The starting design is a 77-residue helical minibinder set against a bacterial protein containing a transcriptional coactivator p15 (PC4) C-terminal domain.

Target sequence: MSDDKKAKPVFEERLHNIRVSVWENRDRNGNVFHNVRIVRRYKSGDDWADADSLTGLGDLALAAEAITLAKAWLRERTLNGSAE

Starting design: SIPALKAEIATLVAQVRAKAKAILDAGPNGMATQIGRVTDVLEKLAKTASRRDLESFVDILKGFRKDLEDKLVEMAQ

This is the structural model for those sequences.
């Protein structure tokens, strides 16, 4: 039984070196809300790390699409969430 | 050089578009759609981009080409 909610985003996508993730939370009234995280992945030694800054126009183009994907996912969840 | 980078980008854009089209001809595909949208943006930006940005665009487009080729191989199996 997997109920570790803080270990996994509800949506995740990667575009080259940019990763977008959507995390689901509840407010004090039990209402669901979502946080979106966008990071740049880079190689640090033998490991991969996340940076919260973007370098140049290429990263910005990727991040803009990542935001569009997260927005589309959130809209779809809102429209279909009332059927759950 | 900037002209050489722009020529390489034009070639990569054409290759990425062809591979994305081949995937999308077989049905809807989110990855190919996403790559197509970013590729369109990079092509427009390349007209006035710095050398450093052009080098970054080449790296991104090569990654896209590989991702699309891997998908096409998967579809053929």
């Amino acid at each position: 039984m997997s109920d570790d909610k803080k270990a996994k985003p509800v949506f995740e996508e990667r575009l080259h070196n940019i990763r977008v993730s959507v995390w689901e939370n509840r407010d004090r009234n039990g209402n669901v809300f979502h946080n979106v995280r966008i990071v740049r992945r880079y190689k640090s030694g033998d490991d991969w790390a996340d940076a919260d800054s973007l370098t140049g126009l290429g990263d910005l183009a990727l991040a803009a699409e990542a935001i569009t994907l997260a927005k589309a996912w959130l809209r779809e969840r809102t429209l279909n969430g009332s059927a759950e | 050089s900037i002209p050489a980078l722009k020529a390489e980008i034009a070639t990569l854009v054409a290759q990425v578009r062809a591979k994305a089209k081949a995937i999308l001809d077989a049905g809807p595909n989110g990855m190919a759609t996403q790559i197509g949208r970013v590729t369109d943006v990079l092509e427009k930006l390349a007209k006035t981009a710095s050398r450093r940005d052009l080098e970054s665009f080449v790296d991104i487009l090569k990654g896209f080409r590989k991702d699309l080729e891997d998908k096409l191989v998967e579809m053929a199996q």

The binder sits on the target by its second and third helices. From the second, Gln34 rests on target Leu69, Arg37 and Val38 meet target Glu65, and Leu45 touches target Leu57. From the third, Asp53 hydrogen-bonds to the backbone of target Leu57, while Phe57, Ile60 and Phe64 cover a patch formed by target His16, Leu57, Gly58 and Leu62.

Every structure described here, and every gain, loss or tie, is estimated by computation rather than measured. Each trial is made on the best design so far and compared with it.

## Trial 1: Thr33 and Val73

What happens with T33N/V73A, in the binder's second and third helices?

Prediction: A gain, and both mutations are carried forward. Neither position is in lasting contact with the target before or after, so the contacts do not explain the result. Since the mutations come together, neither can be credited alone.

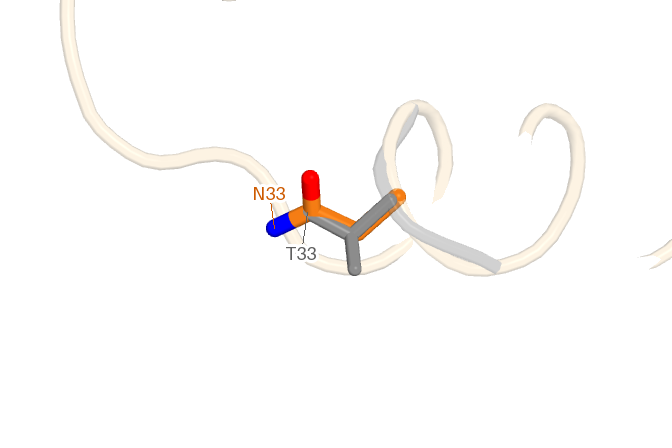
T33N, with no target residue near enough to draw; close-ups show the old side chain in gray, the new one in orange and any target residues in blue. Here and below, any dashes link polar atoms that lie close in one sampled model; the description keeps to bonds found in a majority of the models.

## Trial 2: Phe64

How does F64L, which trades an aromatic ring in the third helix for a smaller hydrophobic side chain, affect the design?

Prediction: It brings a loss, so Phe64 stays. The phenylalanine lies against target Leu62, whereas leucine only grazes target His16. Binder Val38 picks up a contact with Leu62, but this apparently cannot replace the broad face of the ring.

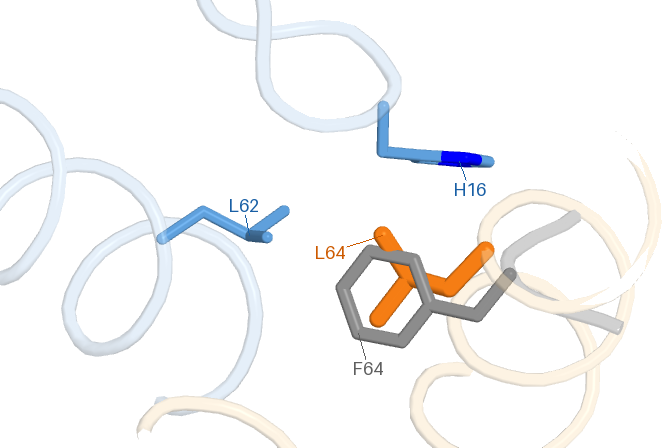
F64L beside target His16 and Leu62.

## Trial 3: Phe64

What about F64N, which puts a polar amide at the same position?

Prediction: This too is a loss and is dropped. Like leucine, asparagine gives up target Leu62 and just brushes His16, while binder Val38 gains contact with Leu62. That a hydrophobic and a polar replacement fare alike suggests that the ring's size and shape matter more than hydrophobicity alone.

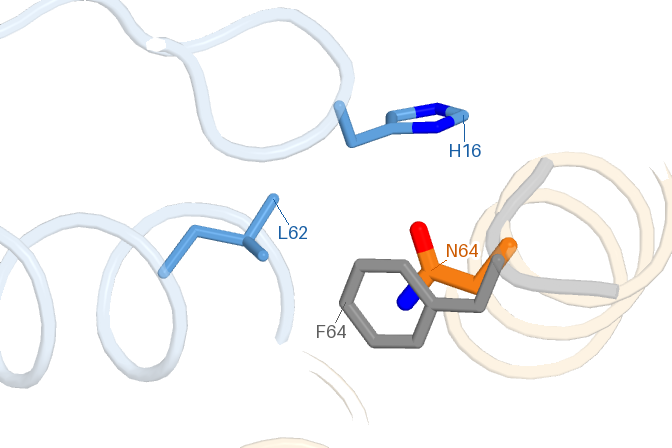
F64N with target His16 and Leu62.

## Trial 4: Ile60

What does I60N do in the binder's third helix?

Prediction: The loss is large, and Ile60 is retained. Isoleucine fits against target His16, Gly58 and Leu62, in the middle of the patch. The variant cannot be placed on the target with confidence, so its contacts are unknown. An amide probably suits this largely nonpolar spot poorly, since it would shed water with few hydrogen-bond partners in return.

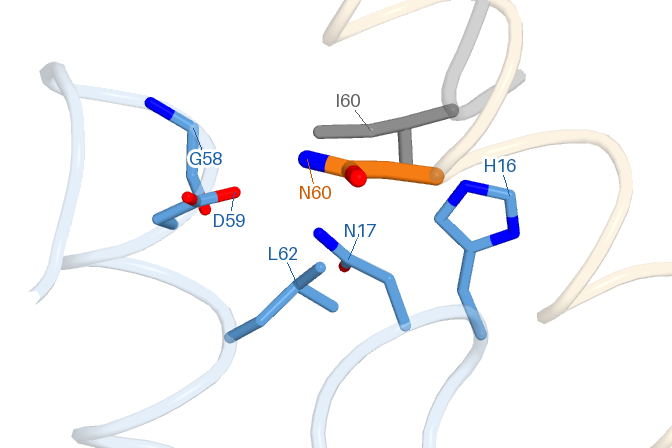
I60N among target His16, Asn17, Gly58, Asp59 and Leu62.

## Trial 5: Asp59 and Phe64

How does the binder fare with D59S/F64V, both in its third helix?

Prediction: It suffers a large loss, and neither mutation is kept. Serine, like the aspartate before it, only skims target His16. Valine at 64 loses target Leu62 and finds no stable partner, although binder Val38 gains Leu62 and Gln34 gains target Glu65. Removing the ring is a likely cause, given the earlier trials at 64, but D59S may contribute.

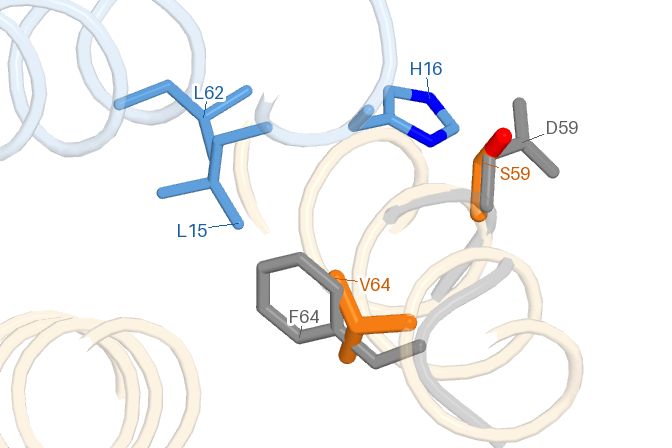
D59S/F64V near target Leu15, His16 and Leu62.

## Trial 6: Asp67

What comes of D67E, which lengthens an acidic side chain in the third helix?

Prediction: Essentially no change, and Asp67 remains. In the best design so far, this aspartate forms a salt bridge with target Arg14, and glutamate forms the same one. The long, flexible arginine can presumably accommodate either acid.

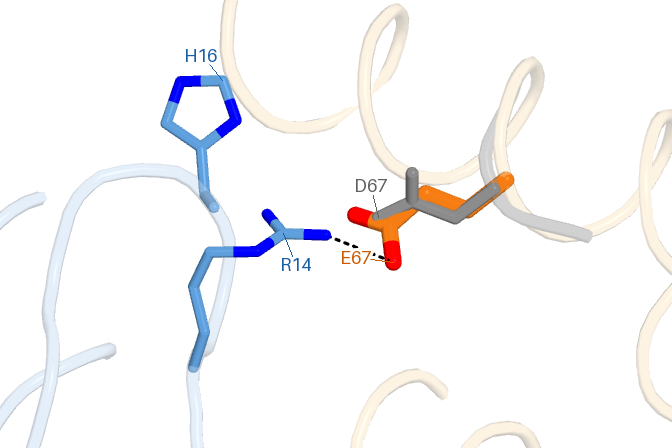
D67E next to target Arg14 and His16.

## Trial 7: Phe57

What is the effect of F57Y, which adds a hydroxyl to a ring in the binder's third helix?

Prediction: A large loss results, so the phenylalanine stays. Tyrosine still lies on target Leu57 and Gly58, but binder Asp53 loses both its packing against Leu57 and its hydrogen bond to that residue's backbone. A new hydrogen bond from binder Asp59 to target His16 does not compensate. The hydroxyl may be hard to accommodate here, shifting how the helix sits.

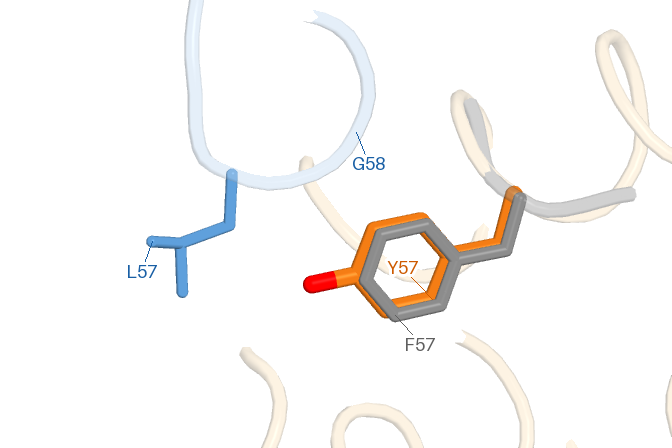
F57Y against target Leu57 and Gly58.

## Trial 8: Leu42 and Phe57

What follows from L42V/F57M, in the binder's second and third helices?

Prediction: The pair gives a large loss and is discarded. Beforehand, Leu42 lightly touches target Gly58 and Ala61, and Phe57 covers target Leu57 and Gly58. The variant has no reliable modelled position on the target. Glycine and alanine offer little bulk, so the binder may need both original side chains to fill the space above them, though the two effects cannot be separated.

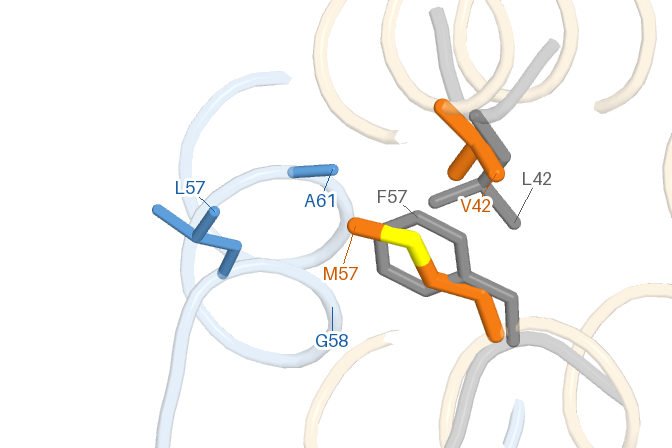
L42V/F57M with target Leu57, Gly58 and Ala61.

## Trial 9: Arg37 and Val38

How does R37N/V38L, at adjacent positions in the second helix, turn out?

Prediction: It produces a large loss, and both original residues stay. Arg37 lies along target Glu65 and forms a salt bridge with it; the short, neutral asparagine does neither. Leucine at 38 keeps valine's contact with Glu65 and adds target Leu62, but binder Phe64 loses Leu62 and Asp67 loses its bridge to target Arg14. The missing charge, crowding by leucine, or both could be responsible.

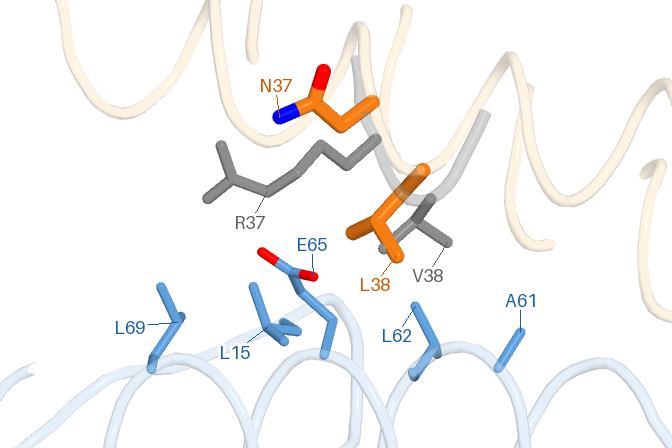
R37N/V38L facing target Leu15, Ala61, Leu62, Glu65 and Leu69.

## Trial 10: Gln34

What happens when Q34K puts a positive charge in the second helix?

Prediction: The design makes a gain, and Lys34 is carried forward. Glutamine rests only on target Leu69. Lysine keeps that contact, also lies against target Leu15 and Glu65, forms a salt bridge with Glu13 and hydrogen-bonds to the backbone of Arg14. Binder Phe64 now reaches Leu15 as well. Lysine probably suits this spot because its carbon chain can lie among the leucines while its charged tip meets the target's strand.

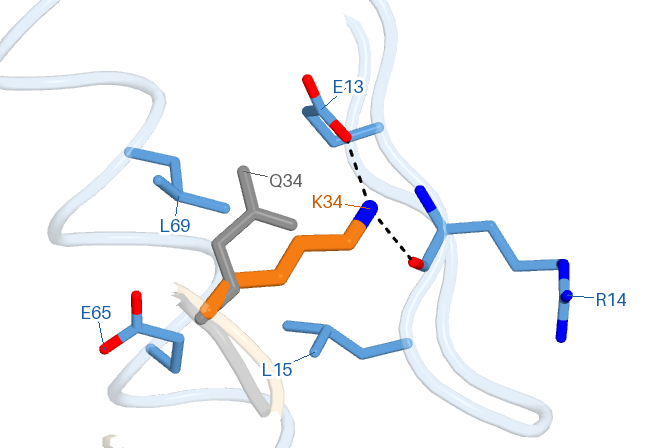
Q34K among target Glu13, Arg14, Leu15, Glu65 and Leu69.

## Trial 11: Leu72

What does L72I do, late in the binder's third helix?

Prediction: The effect is neutral, and Leu72 is left in place. Neither residue has a lasting contact with the target, and exchanging hydrophobic side chains of equal size appears to be tolerated here.

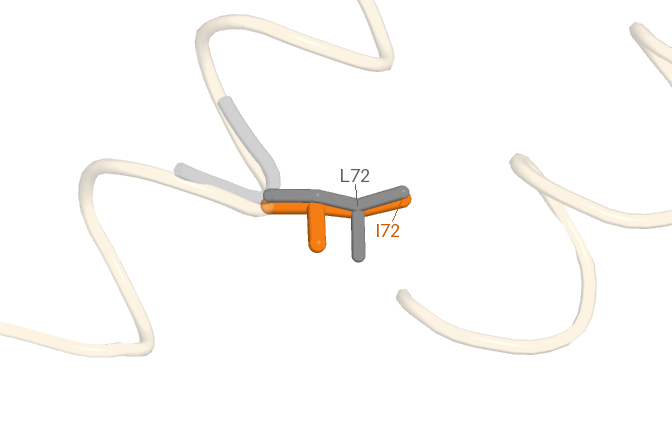
L72I, with no target residue close enough to show.

## Trial 12: Leu42

How does the design respond to L42K in its second helix?

Prediction: With a large loss, so Leu42 stays. Leucine makes only glancing contact with target Gly58 and Ala61, yet the lysine variant yields no dependable placement on the target. Those residues offer no charge to pair with, and leucine may also support the packing of the binder's own helices. Light contact with the target need not mean that a position is free to change.

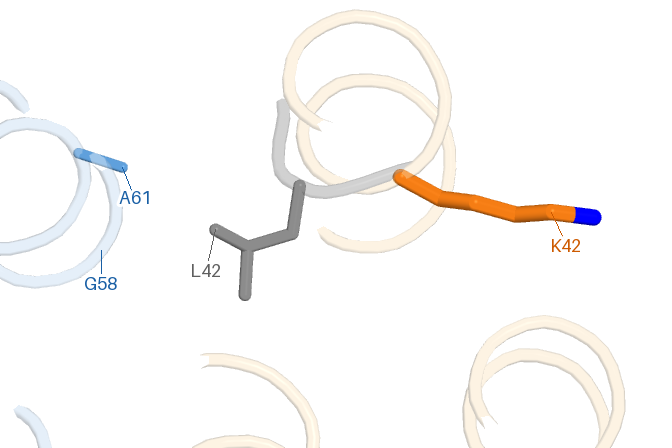
L42K near target Gly58 and Ala61, with the variant superimposed on the earlier design's pose.

## Trial 13: Asp67

What does D67E do now that the binder carries Lys34?

Prediction: Again there is no appreciable change, and aspartate is retained. Either acid forms the salt bridge with target Arg14, so the extra length seems to matter little on this background too.

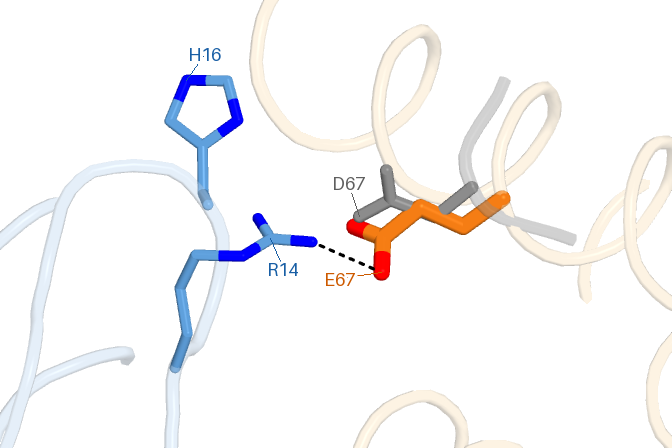
D67E alongside target Arg14 and His16.

## Trial 14: Arg51

What is the result of R51E, a charge reversal in the third helix?

Prediction: It is about a tie, and Arg51 remains. Neither side chain engages the target consistently, which probably explains why the sign of the charge makes so little difference.

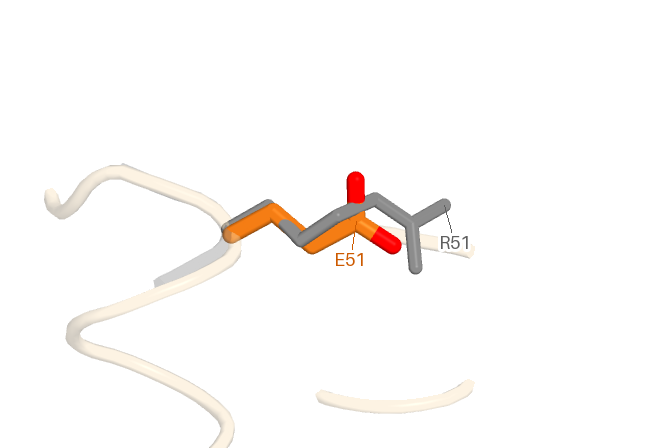
R51E, too far from the target for any of its residues to be drawn.

## Trial 15: Asn29

What about N29S, in the loop before the binder's second helix?

Prediction: The design stays about level, so the mutation is not adopted. Asparagine and serine are both small polar residues common in loops, and neither holds a contact with the target here.

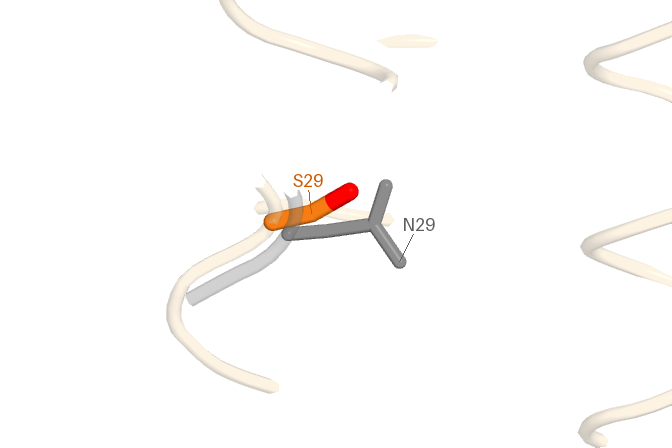
N29S, with no target residue in drawing range.

## Trial 16: Lys34 and Arg52

How does K34E/R52K, in the second and third helices, affect the design?

Prediction: A loss follows, and both mutations are dropped. Glutamate at 34 touches target Glu13 and Leu69, but puts a negative charge beside Glu13 where lysine makes a salt bridge. The hydrogen bond to target Arg14 and the contacts with Leu15 and Glu65 disappear, and binder Phe64 also loses Leu15. At 52, lysine gives up arginine's faint contact with target Thr55. The charge reversal is the likelier cause, although it is not tested alone.

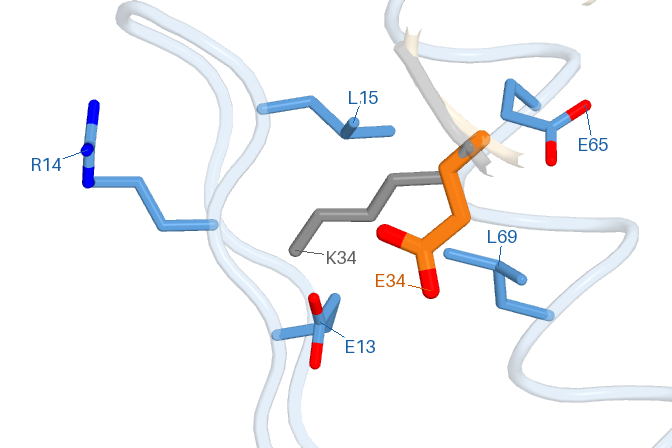
K34E with target Glu13, Arg14, Leu15, Glu65 and Leu69.

## Trial 17: Ile60

What comes of I60M, which puts a longer, unbranched side chain in the third helix?

Prediction: The outcome is a large loss, and isoleucine stays. Methionine keeps the contacts with target His16, Gly58 and Leu62 and adds target Asp59. Binder Val38 gains target Leu15 and Leu62, and Phe64 gains His16. These added contacts do not explain the loss. Taken with I60N, it suggests that the position needs isoleucine's compact, branched shape as well as its nonpolar character.

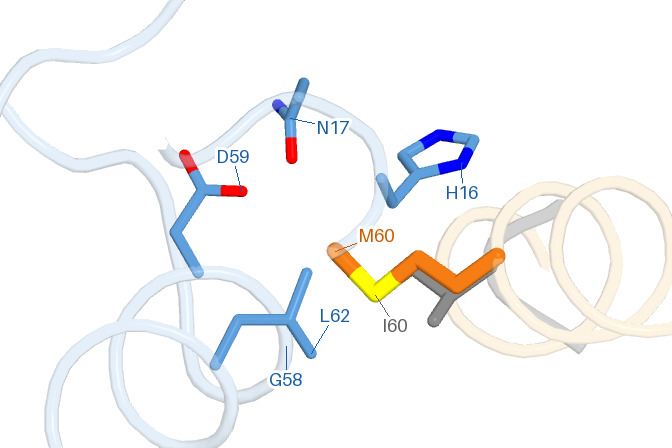
I60M amid target His16, Asn17, Gly58, Asp59 and Leu62.

## Trial 18: Ala14 and Asp70

What happens with A14S/D70E, in the binder's first and third helices?

Prediction: Little changes, and the pair is not kept. Both are modest substitutions at positions with no persistent target contact, before or after.

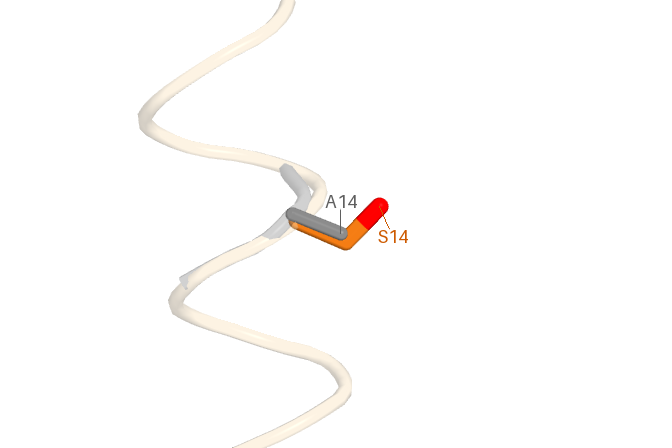
A14S, with no target residue nearby to display.

## What the target wants

The best design overall carries T33N/Q34K/V73A. It shows a large predicted gain over the start, and its interface is modelled with confidence.

Final design: SIPALKAEIATLVAQVRAKAKAILDAGPNGMANKIGRVTDVLEKLAKTASRRDLESFVDILKGFRKDLEDKLAEMAQ

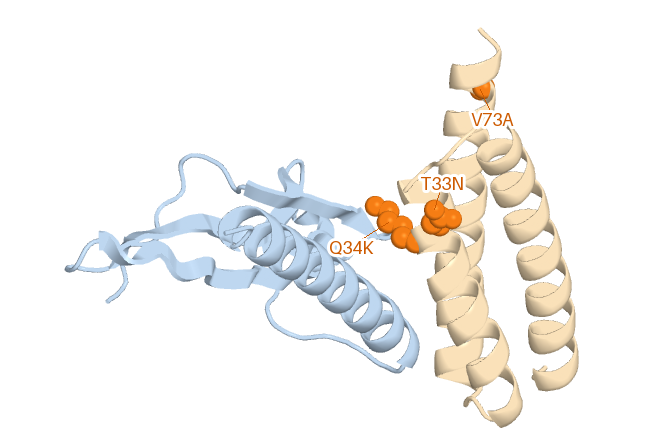
The whole final complex, with the target in pale blue, the binder in pale orange and the side chains that differ from the start as orange spheres.

The predictions favor a closely fitted hydrophobic center on the binder's third helix: Phe57 over target Leu57 and Gly58, Ile60 against His16, Gly58 and Leu62, and Phe64 on Leu15 and Leu62. On the second helix, they favor keeping Val38 against target Glu65 and Leu42 near Gly58 and Ala61, though Val38 is only tested together with Arg37.

Around that center, they favor complementary charges and backbone hydrogen bonds. Binder Lys34 pairs with target Glu13 and bonds to the backbone of Arg14, Arg37 pairs with Glu65, and either acid at 67 pairs with Arg14. Binder Asp53 bonds to the backbone of target Leu57.

The predictions argue against smaller side chains at binder position 64, a hydroxyl on the ring at 57, asparagine or methionine at 60, lysine at 42 and, probably, an acid at 34. Changes away from the interface are mostly neutral, while at its center even a similar side chain can bring a large predicted loss.